Engineer: The target is BrxF, a P-loop-containing protein of the BREX-3 system from Bacillaceae, possibly just one domain of it: MSADLVKKIEQELEGISTRYYKMILVCELSKGTAVKKAAESFGIPLLNISMLLSEKLKEYPSKRMAGRVHSLLSDILRNAGSSTLCLEHIEVLFDPTLKQDVIQLLQPLSRNYTLVVSWKGSYDGRRFVYAVPGHPEYYECKEFDGIIVTE

The starting design is a 90-residue minibinder: SDEEIDRMVDEVIEELRVVAESDDILEQDALLEKIAEEIVANLPPEEALELLDRVIEKLENEVEDIDDEEALVDAFRLYFKLIREIDENQ

Predicted structure:
Amino acid sequence: MSADLVKKIEQELEGISTRYYKMILVCELSKGTAVKKAAESFGIPLLNISMLLSEKLKEYPSKRMAGRVHSLLSDILRNAGSSTLCLEHIEVLFDPTLKQDVIQLLQPLSRNYTLVVSWKGSYDGRRFVYAVPGHPEYYECKEFDGIIVTE
Amino acid sequence: SDEEIDRMVDEVIEELRVVAESDDILEQDALLEKIAEEIVANLPPEEALELLDRVIEKLENEVEDIDDEEALVDAFRLYFKLIREIDENQ
Repeated sequence: MSADLVKKIEQELEGISTRYYKMILVCELSKGTAVKKAAESFGIPLLNISMLLSEKLKEYPSKRMAGRVHSLLSDILRNAGSSTLCLEHIEVLFDPTLKQDVIQLLQPLSRNYTLVVSWKGSYDGRRFVYAVPGHPEYYECKEFDGIIVTE
Repeated sequence: SDEEIDRMVDEVIEELRVVAESDDILEQDALLEKIAEEIVANLPPEEALELLDRVIEKLENEVEDIDDEEALVDAFRLYFKLIREIDENQ
């Protein structure tokens, strides 16, 4: 199962440099490790976004956090020291305090970095969904100009 | 007291380890919201945030494997839920 996803990630990385947005969303289960294994296998830095971003955001009052997300995330990516990065645990980005459209935050960053992103929400062939309607963290996106990897 | 806070820190960490056992991100989220509600019910906002700072600090010092990393991620998720609970109760 995860070996198949790792192989698909490798294949998409081989062709991704010609894309305007160099972003791969990897649809895996909550406990899935395909992105982590790909990072290890290919020597790509693995960034725990919930940990790295949240630790920086805690230094700001909650009402100011939303305005810091893009710059702090950009700093995190730059400090990793590579043009290809694996991102895991992006759950913090769905927090309503941050007021982010997650795909619209990450996709433009993938012009300067190749991003392999662990997606723990759902994908039904048409849209990406995190959580359920009515939940404070509910998110859906139909417009994604990047690569989607599923089992 | 410091001893009471230390016990609360250990209790929250144990709860976070239970959350980490779930394979369902929505179930994890519901458990974290319940923990946040319990903390807000028992502590004023300033002390609730200090409790979470101490939980995060202790987990950061104990991170040795993937299971510890997941508990730390859940601690940050709990921090944001706590902020929302505090804001909703003001």

How does it sit?

Analyst: Every structure and effect described here is computed, not measured. Binder helix 4 supplies most of the interface, laying Phe76 and Phe80 across target Met51, Ser54, Leu57 and Met65, with salt bridges on either side. Helix 2 meets the target's Tyr130 to Glu137 stretch, and helix 3 reaches its Lys58. Substitutions go into the template, meaning the best design so far.

Engineer: What about Glu69Asn and Phe76Met in helix 4? Glu69 pairs with target Lys36 near Glu88, and Phe76 rests on target Met51, Ser54, Glu55 and Lys58.

Analyst: Predicted binding is weaker. Asn69 has no steady partner, and Met76 no longer reaches target Lys58. Losing either the salt bridge or the broad aromatic face could be responsible.

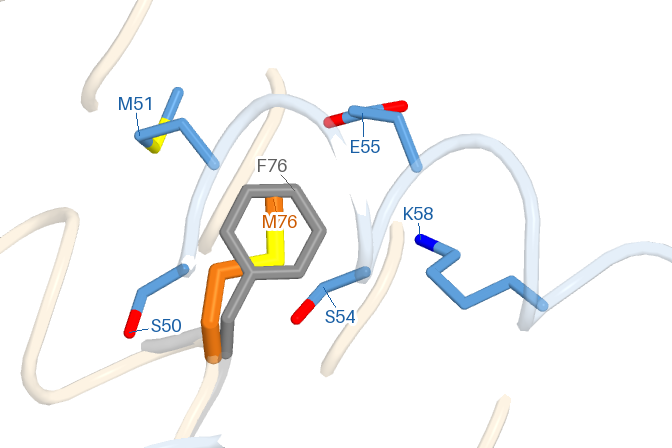
Phe76Met near target Met51, Ser54, Glu55 and Lys58, with the old side chain gray, the new one orange and target residues blue. The close-ups each come from a single predicted structure, whose polar contacts are dashed; the text goes by what most predictions agree on, which may be fewer bonds.

Engineer: And Leu26Val with Glu70Ile? Leu26, in helix 2, touches target Ala131, while Glu70, in helix 4, forms a salt bridge with target Lys31.

Analyst: This design is expected to be a stronger binder and becomes the template. Val26 meets target Val132 and His135. Ile70 lies against target Lys31, which now pairs with binder Asp67, so the lysine may gain nonpolar cover while keeping a charge partner.

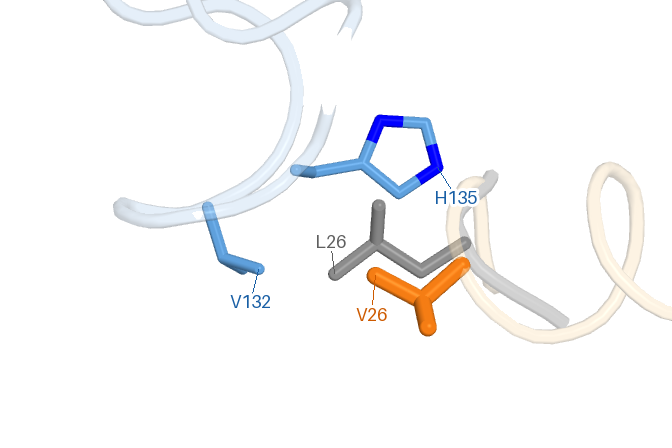
Leu26Val near target Val132 and His135, with the old binder laid onto the new pose.

Engineer: Take Ile25Pro and Ile66Glu. Ile25, in helix 2, sits against target Tyr130 and Ala131, and Ile66, in helix 4, grazes target Lys31 and Lys36.

Analyst: The predicted effect is negative. Glu66 touches target Thr33 and pairs with Lys36, but Pro25 only skims target Tyr130, and binder Glu69 loses a hydrogen bond to target His89. Those losses may outweigh the new salt bridge.

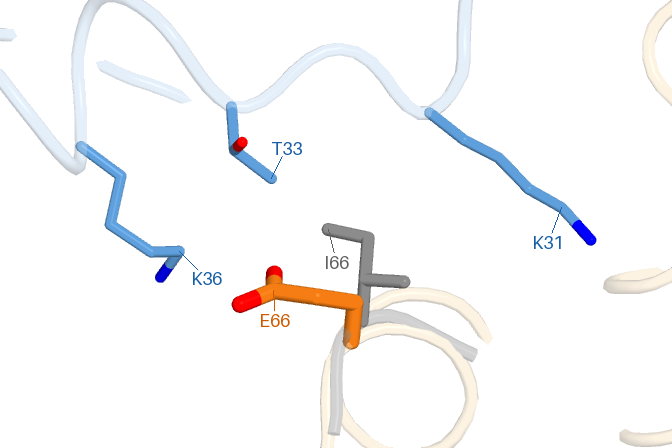
Ile66Glu beside target Lys31, Thr33 and Lys36.

Engineer: How do Val26Arg, Asp29Ala and Ile56Val fare? Val26 contacts target Val132 and His135, and Asp29 hydrogen-bonds to that histidine near target Glu137. Ile56, in helix 3, brushes target Glu55 and Lys58.

Analyst: They are expected to reduce affinity. Arg26 keeps only target Val132, while Ala29 and Val56 scarcely reach target His135 and Glu55, respectively. A looser hold on the histidine is a plausible cause.

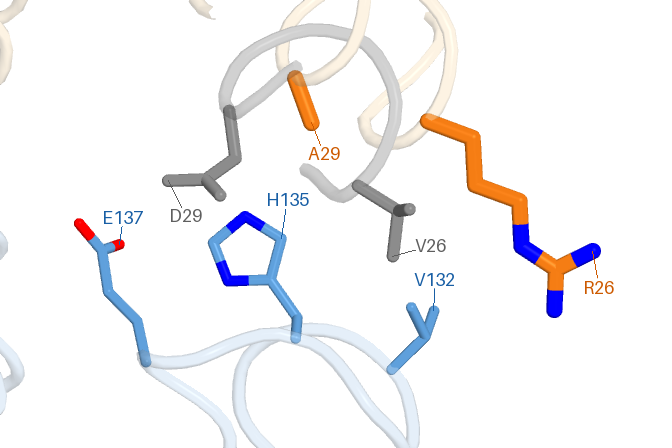
Val26Arg and Asp29Ala with target Val132, His135 and Glu137.

Engineer: Consider Glu69Pro and Arg84His. Glu69 engages target Lys36 and His89. Farther along helix 4, Arg84 pairs with target Asp95, touches Pro96 and hydrogen-bonds to Thr97.

Analyst: Predicted binding is much weaker. Neither new residue holds a steady contact, so salt bridges vanish toward both ends of the helix. Proline, lacking a backbone amide hydrogen, may also disturb the helix itself.

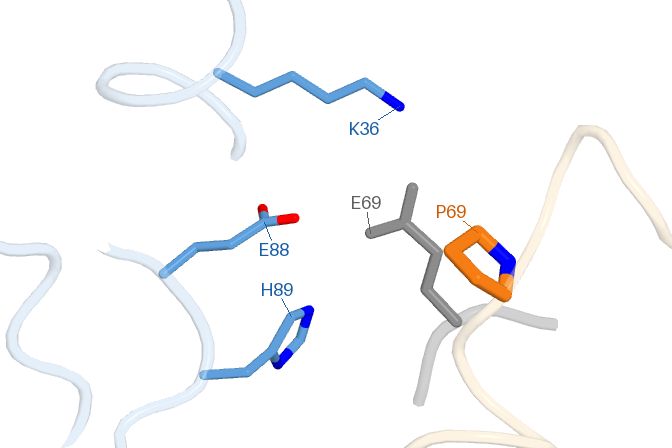
Glu69Pro near target Lys36, Glu88 and His89.

Engineer: What of Asp29Lys with Phe80His? Asp29 bonds to target His135 near the like-charged Glu137, and Phe80 sits among target Ser54, Leu57, Met65, Val92 and Asp95.

Analyst: The design is expected to be a weaker binder. Lys29 pairs with target Glu137 but loses the histidine hydrogen bond. His80 bonds to the backbone of target Ser54 and leaves Met65, Val92 and Asp95. A polar ring probably suits this largely nonpolar pocket poorly.

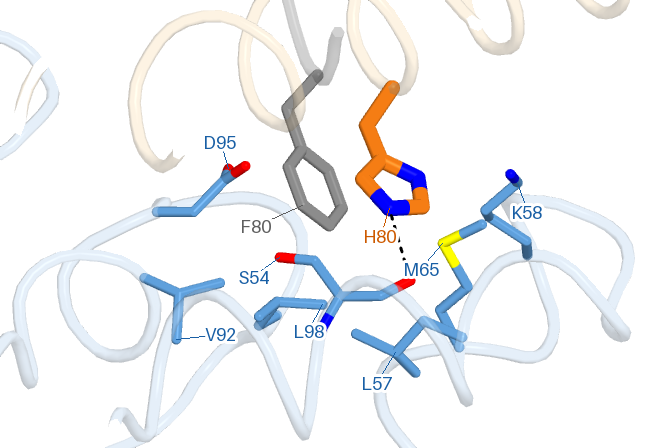
Phe80His among target Ser54, Leu57, Met65 and Val92.

Engineer: And Phe76Tyr with Phe80Leu? Phe76 lies on target Met51, Ser54 and Glu55, and Phe80 occupies that same pocket.

Analyst: The pair is expected to enhance affinity, and both enter the template. Tyr76 keeps those neighbours and adds a backbone hydrogen bond with target Ser54. Leu80 retains the pocket contacts and also reaches target Leu98. The helix may seat better, though neither substitution can be credited alone.

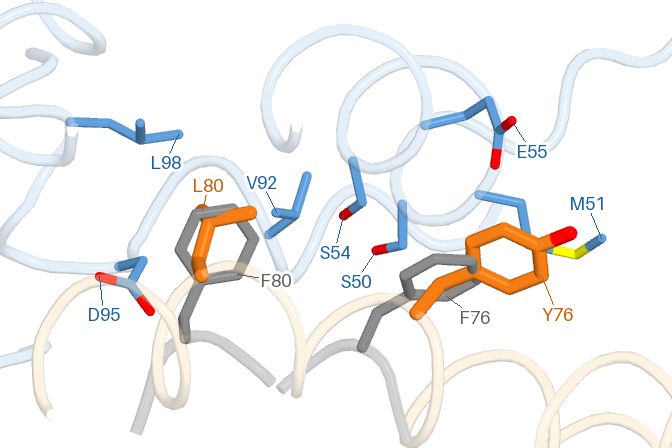
Phe80Leu and Phe76Tyr with target Met51, Ser54, Val92 and Leu98.

Engineer: What happens with Asp67Glu and Tyr79Arg in helix 4? Asp67 pairs with target Lys31, while Tyr79 leans on target Lys58 and hydrogen-bonds to it.

Analyst: The predicted effect is strongly negative, and the binder shifts. Glu67 has no stable contact. Arg79 reaches target Met51, Ser54 and Glu55 but puts positive charge beside Lys58, which may help displace the binder.

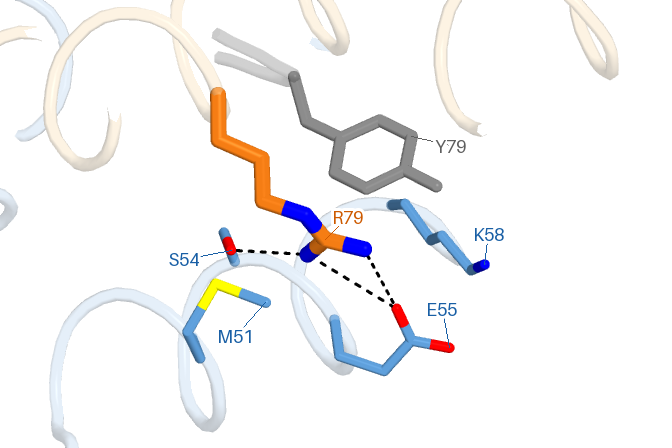
Tyr79Arg near target Met51, Ser54, Glu55 and Lys58.

Engineer: How about Asp23Asn, Tyr79Trp and Asp87Trp? The old residues all make hydrogen bonds: loop residue Asp23 to target Ser30, Tyr79 to target Lys58, and Asp87, late in helix 4, to target Ser62.

Analyst: Predicted binding is weaker. Asn23 keeps its bond. Trp79 spreads over target Ser54, Leu57, Lys58 and Met65 without one, and Trp87 merely grazes target Ser62 and Lys63. Bulk apparently fails to replace those polar contacts.

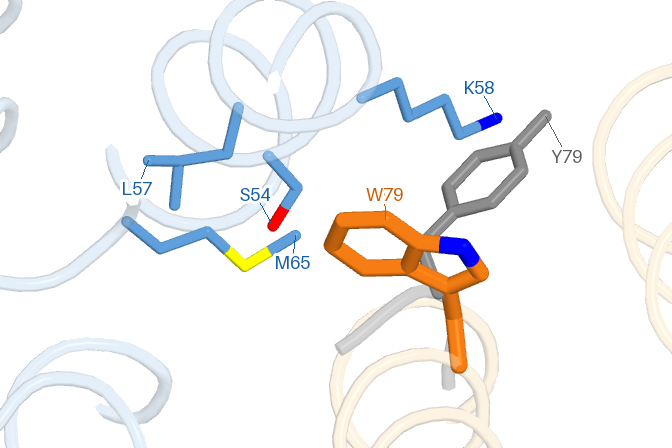
Tyr79Trp with target Ser54, Leu57, Lys58 and Met65.

Engineer: Take Val73Thr, Tyr76Phe and Leu80Phe, all in helix 4. Val73 touches target Met51 and His89, Tyr76 bonds with target Ser54, and Leu80 fills the pocket.

Analyst: This is expected to be a much weaker binder. Thr73 hydrogen-bonds to target His89, but Phe76 lacks the bond with target Ser54 and Phe80 misses target Leu98. Undoing the earlier favourable pair probably contributes.

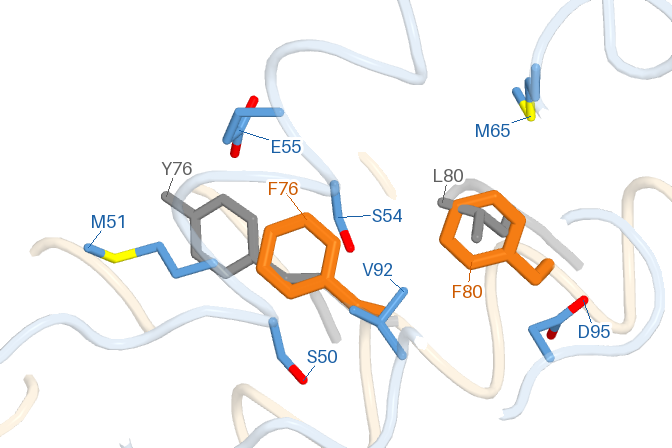
Leu80Phe and Tyr76Phe near target Met51, Ser54, Met65 and Val92.

Engineer: What about Ile25Pro, Glu46Asp and Asp67Glu? Ile25 contacts target Tyr130 and Ala131, Glu46 in helix 3 has no steady target partner, and Asp67 pairs with target Lys31.

Analyst: Predicted binding is stronger, making this the template. Pro25 keeps both contacts, and Asp46 stays off the interface. Glu67 rests against target Lys31, which now pairs with binder Asp23. That rearrangement may help, but the cause is unclear: Ile25Pro and Asp67Glu each appeared in a poorer design, so context seems to matter.

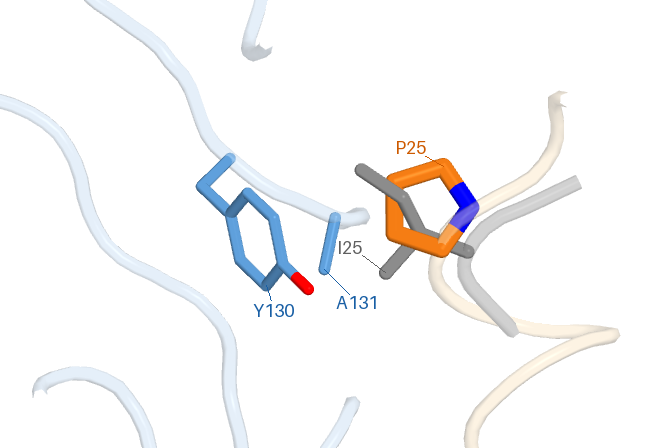
Ile25Pro beside target Tyr130 and Ala131.

Engineer: And Leu80Phe with Asp87Glu? Leu80 sits in the pocket by target Leu57 and Leu98, and Asp87 bonds to the backbone and side chain of target Ser62.

Analyst: They are expected to reduce affinity sharply. Phe80 has the same neighbours, but the binder moves, and Glu87 touches target Pro61 and Ser62 without those bonds. The larger side chains may not fit the template's seating.

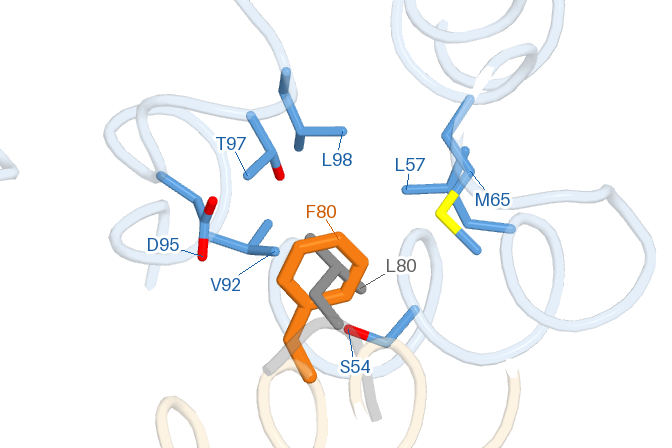
Leu80Phe among target Leu57, Met65, Val92 and Leu98.

Engineer: Consider Glu69Asp and Val73Thr. Glu69 engages target Lys36 and His89, and Val73 lies against target Met51 and His89.

Analyst: Predicted binding is essentially unchanged, so the template stays. Asp69 preserves the salt bridge and hydrogen bond. Thr73 still touches target His89 and bonds to Asn48. Conserving charge at one site and size at the other seems sufficient.

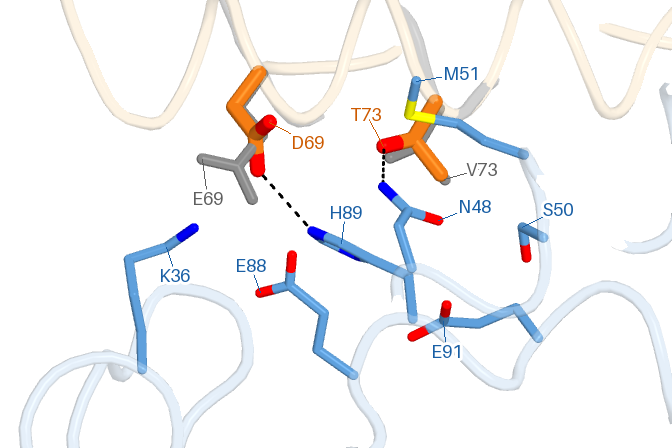
Glu69Asp and Val73Thr with target Lys36, Asn48, Met51 and His89.

Engineer: What of Ala20Ile, Glu69Leu and Val73Phe? Ala20, in helix 1, has a backbone hydrogen bond with target Lys31. Glu69 pairs with target Lys36, and Val73 adjoins target Met51 and His89.

Analyst: The predicted effect is strongly negative. The binder cannot be placed reliably, so its new contacts are unknown. Lost charge at binder position 69 or crowding at 73 are only possibilities.

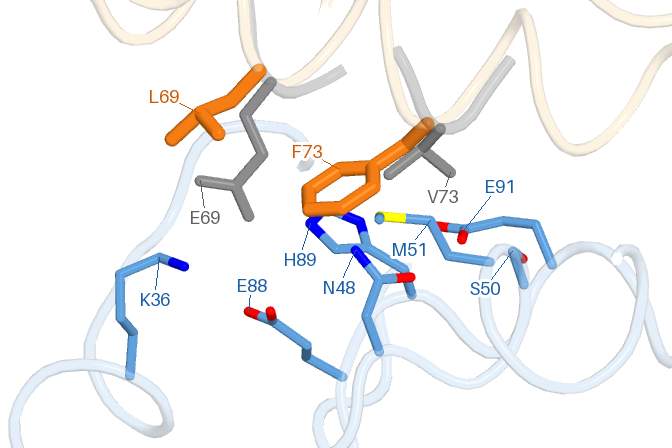
Val73Phe and Glu69Leu laid onto the template's pose, near target Lys36, Met51 and His89.

Engineer: How do Asp23Asn, Val26Ala and Asp53Asn fare? Asp23 engages target Ser30 and Lys31, Val26 touches target Ala131, Val132 and His135, and Asp53, in helix 3, pairs with target Lys58.

Analyst: Predicted binding is far weaker. Asn23 and Ala26 make only glancing contact, while Asn53 hydrogen-bonds to target Lys58. Lost charge pairing and thinner nonpolar packing could both contribute.

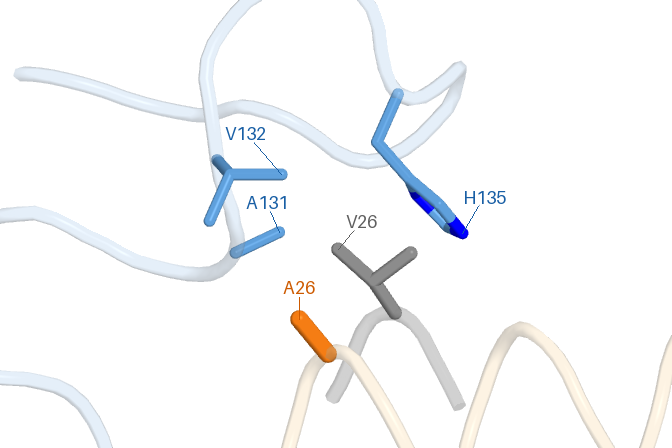
Val26Ala beside target Val132 and His135.

Engineer: Take Pro25Val, Tyr76Phe and Asp87Glu. Pro25 meets target Tyr130 and Ala131, Tyr76 rests on target Met51 and Ser54, and Asp87 bonds to target Ser62.

Analyst: A much weaker binder is expected. Val25 and Glu87 preserve their contacts. Phe76 touches target Glu55 but loses the backbone bond with Ser54, and binder Asp23 loses its salt bridge. These modest changes do not fully explain so large a drop.

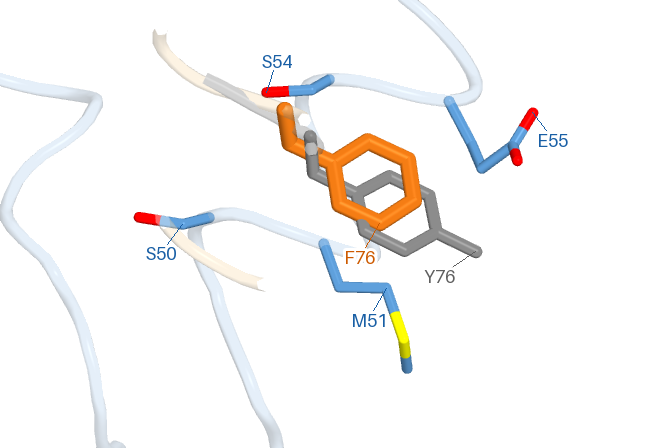
Tyr76Phe near target Ser50, Met51, Ser54 and Glu55.

Engineer: And Glu69Arg with Tyr76Phe? Glu69 holds target Lys36 and His89, and Tyr76 has that bond with target Ser54.

Analyst: These are expected to reduce affinity greatly. Arg69 puts like charge beside target Lys36, and Phe76 again lacks the backbone bond. Repulsion is a likely contributor, though removing the tyrosine also keeps coinciding with large losses.

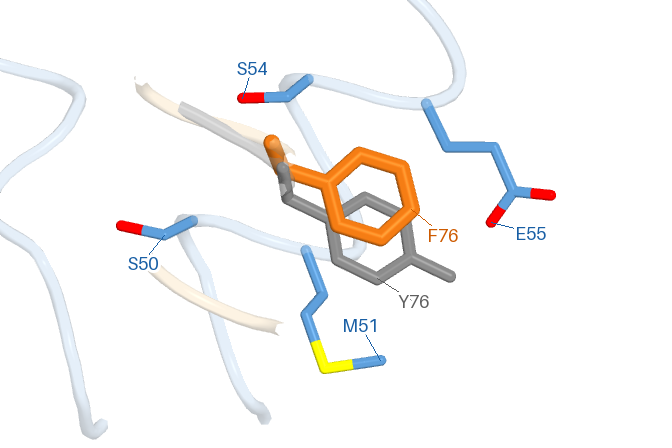
Tyr76Phe alongside target Met51, Ser54 and Glu55.

Engineer: What about Arg77Lys, Leu80Met and Asp87Ser? Arg77, midway along helix 4, touches target Ser50, Glu91 and Val92 and pairs with Glu137. Leu80 fills the pocket, and Asp87 holds target Ser62.

Analyst: Predicted binding is much weaker, and the binder repositions. Lys77 keeps the salt bridge and bonds to target Tyr130. Met80 retains only target Leu57, Val92 and Leu98, and Ser87 loses the bond to the side chain of target Ser62. Together they may loosen the seating of helix 4.

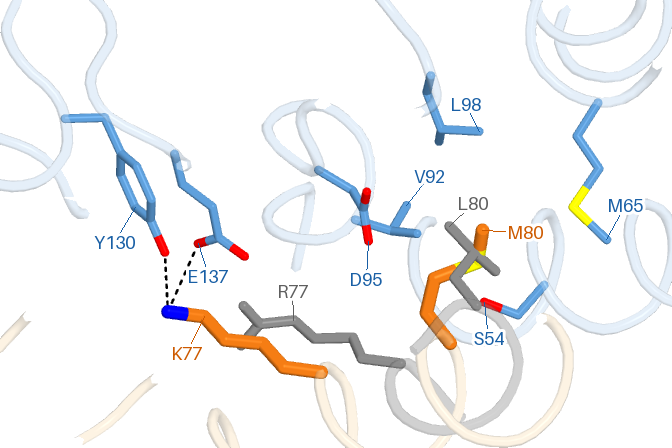
Leu80Met and Arg77Lys with target Val92, Leu98, Tyr130 and Glu137.

Engineer: Which design is best overall?

Analyst: The template carrying Ile25Pro, Leu26Val, Glu46Asp, Asp67Glu, Glu70Ile, Phe76Tyr and Phe80Leu. Its interface is modelled with confidence, and predicted binding is far stronger than at the start: SDEEIDRMVDEVIEELRVVAESDDPVEQDALLEKIAEEIVANLPPDEALELLDRVIEKLENEVEDIEDEIALVDAYRLYLKLIREIDENQ

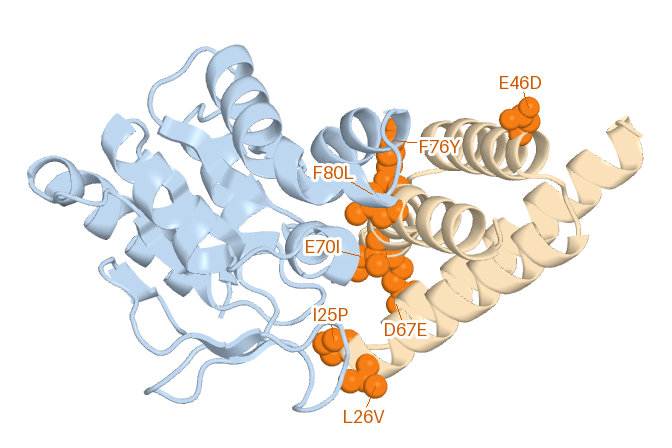
The whole final complex, with the target pale blue, the binder pale orange and side chains that differ from the start as orange spheres.

Engineer: What does this target want from a binder?

Analyst: The predictions favour a helix with leucine at 80, in the pocket lined by target Leu57, Met65, Val92 and Leu98, tyrosine at 76 against target Met51 and Ser54, and a small branched residue at 73. Around that core, they favour an acid at 69 for target Lys36, Tyr79 and Asp53 for target Lys58, Arg77 for target Glu137, Arg84 for target Asp95, and Asp87 for target Ser62. Binder Val26 and Asp29 suit the target's His135 loop, while binder Asp23 and Ile70 offer its Lys31 charge and nonpolar cover.

They disfavour replacing the binder's Leu80 with a ring or methionine, returning 76 to phenylalanine, removing or reversing the charge at 69, and trading hydrogen bonds for bulk at 79 and 87. Because the substitutions came in groups, each preference at a single position remains an inference.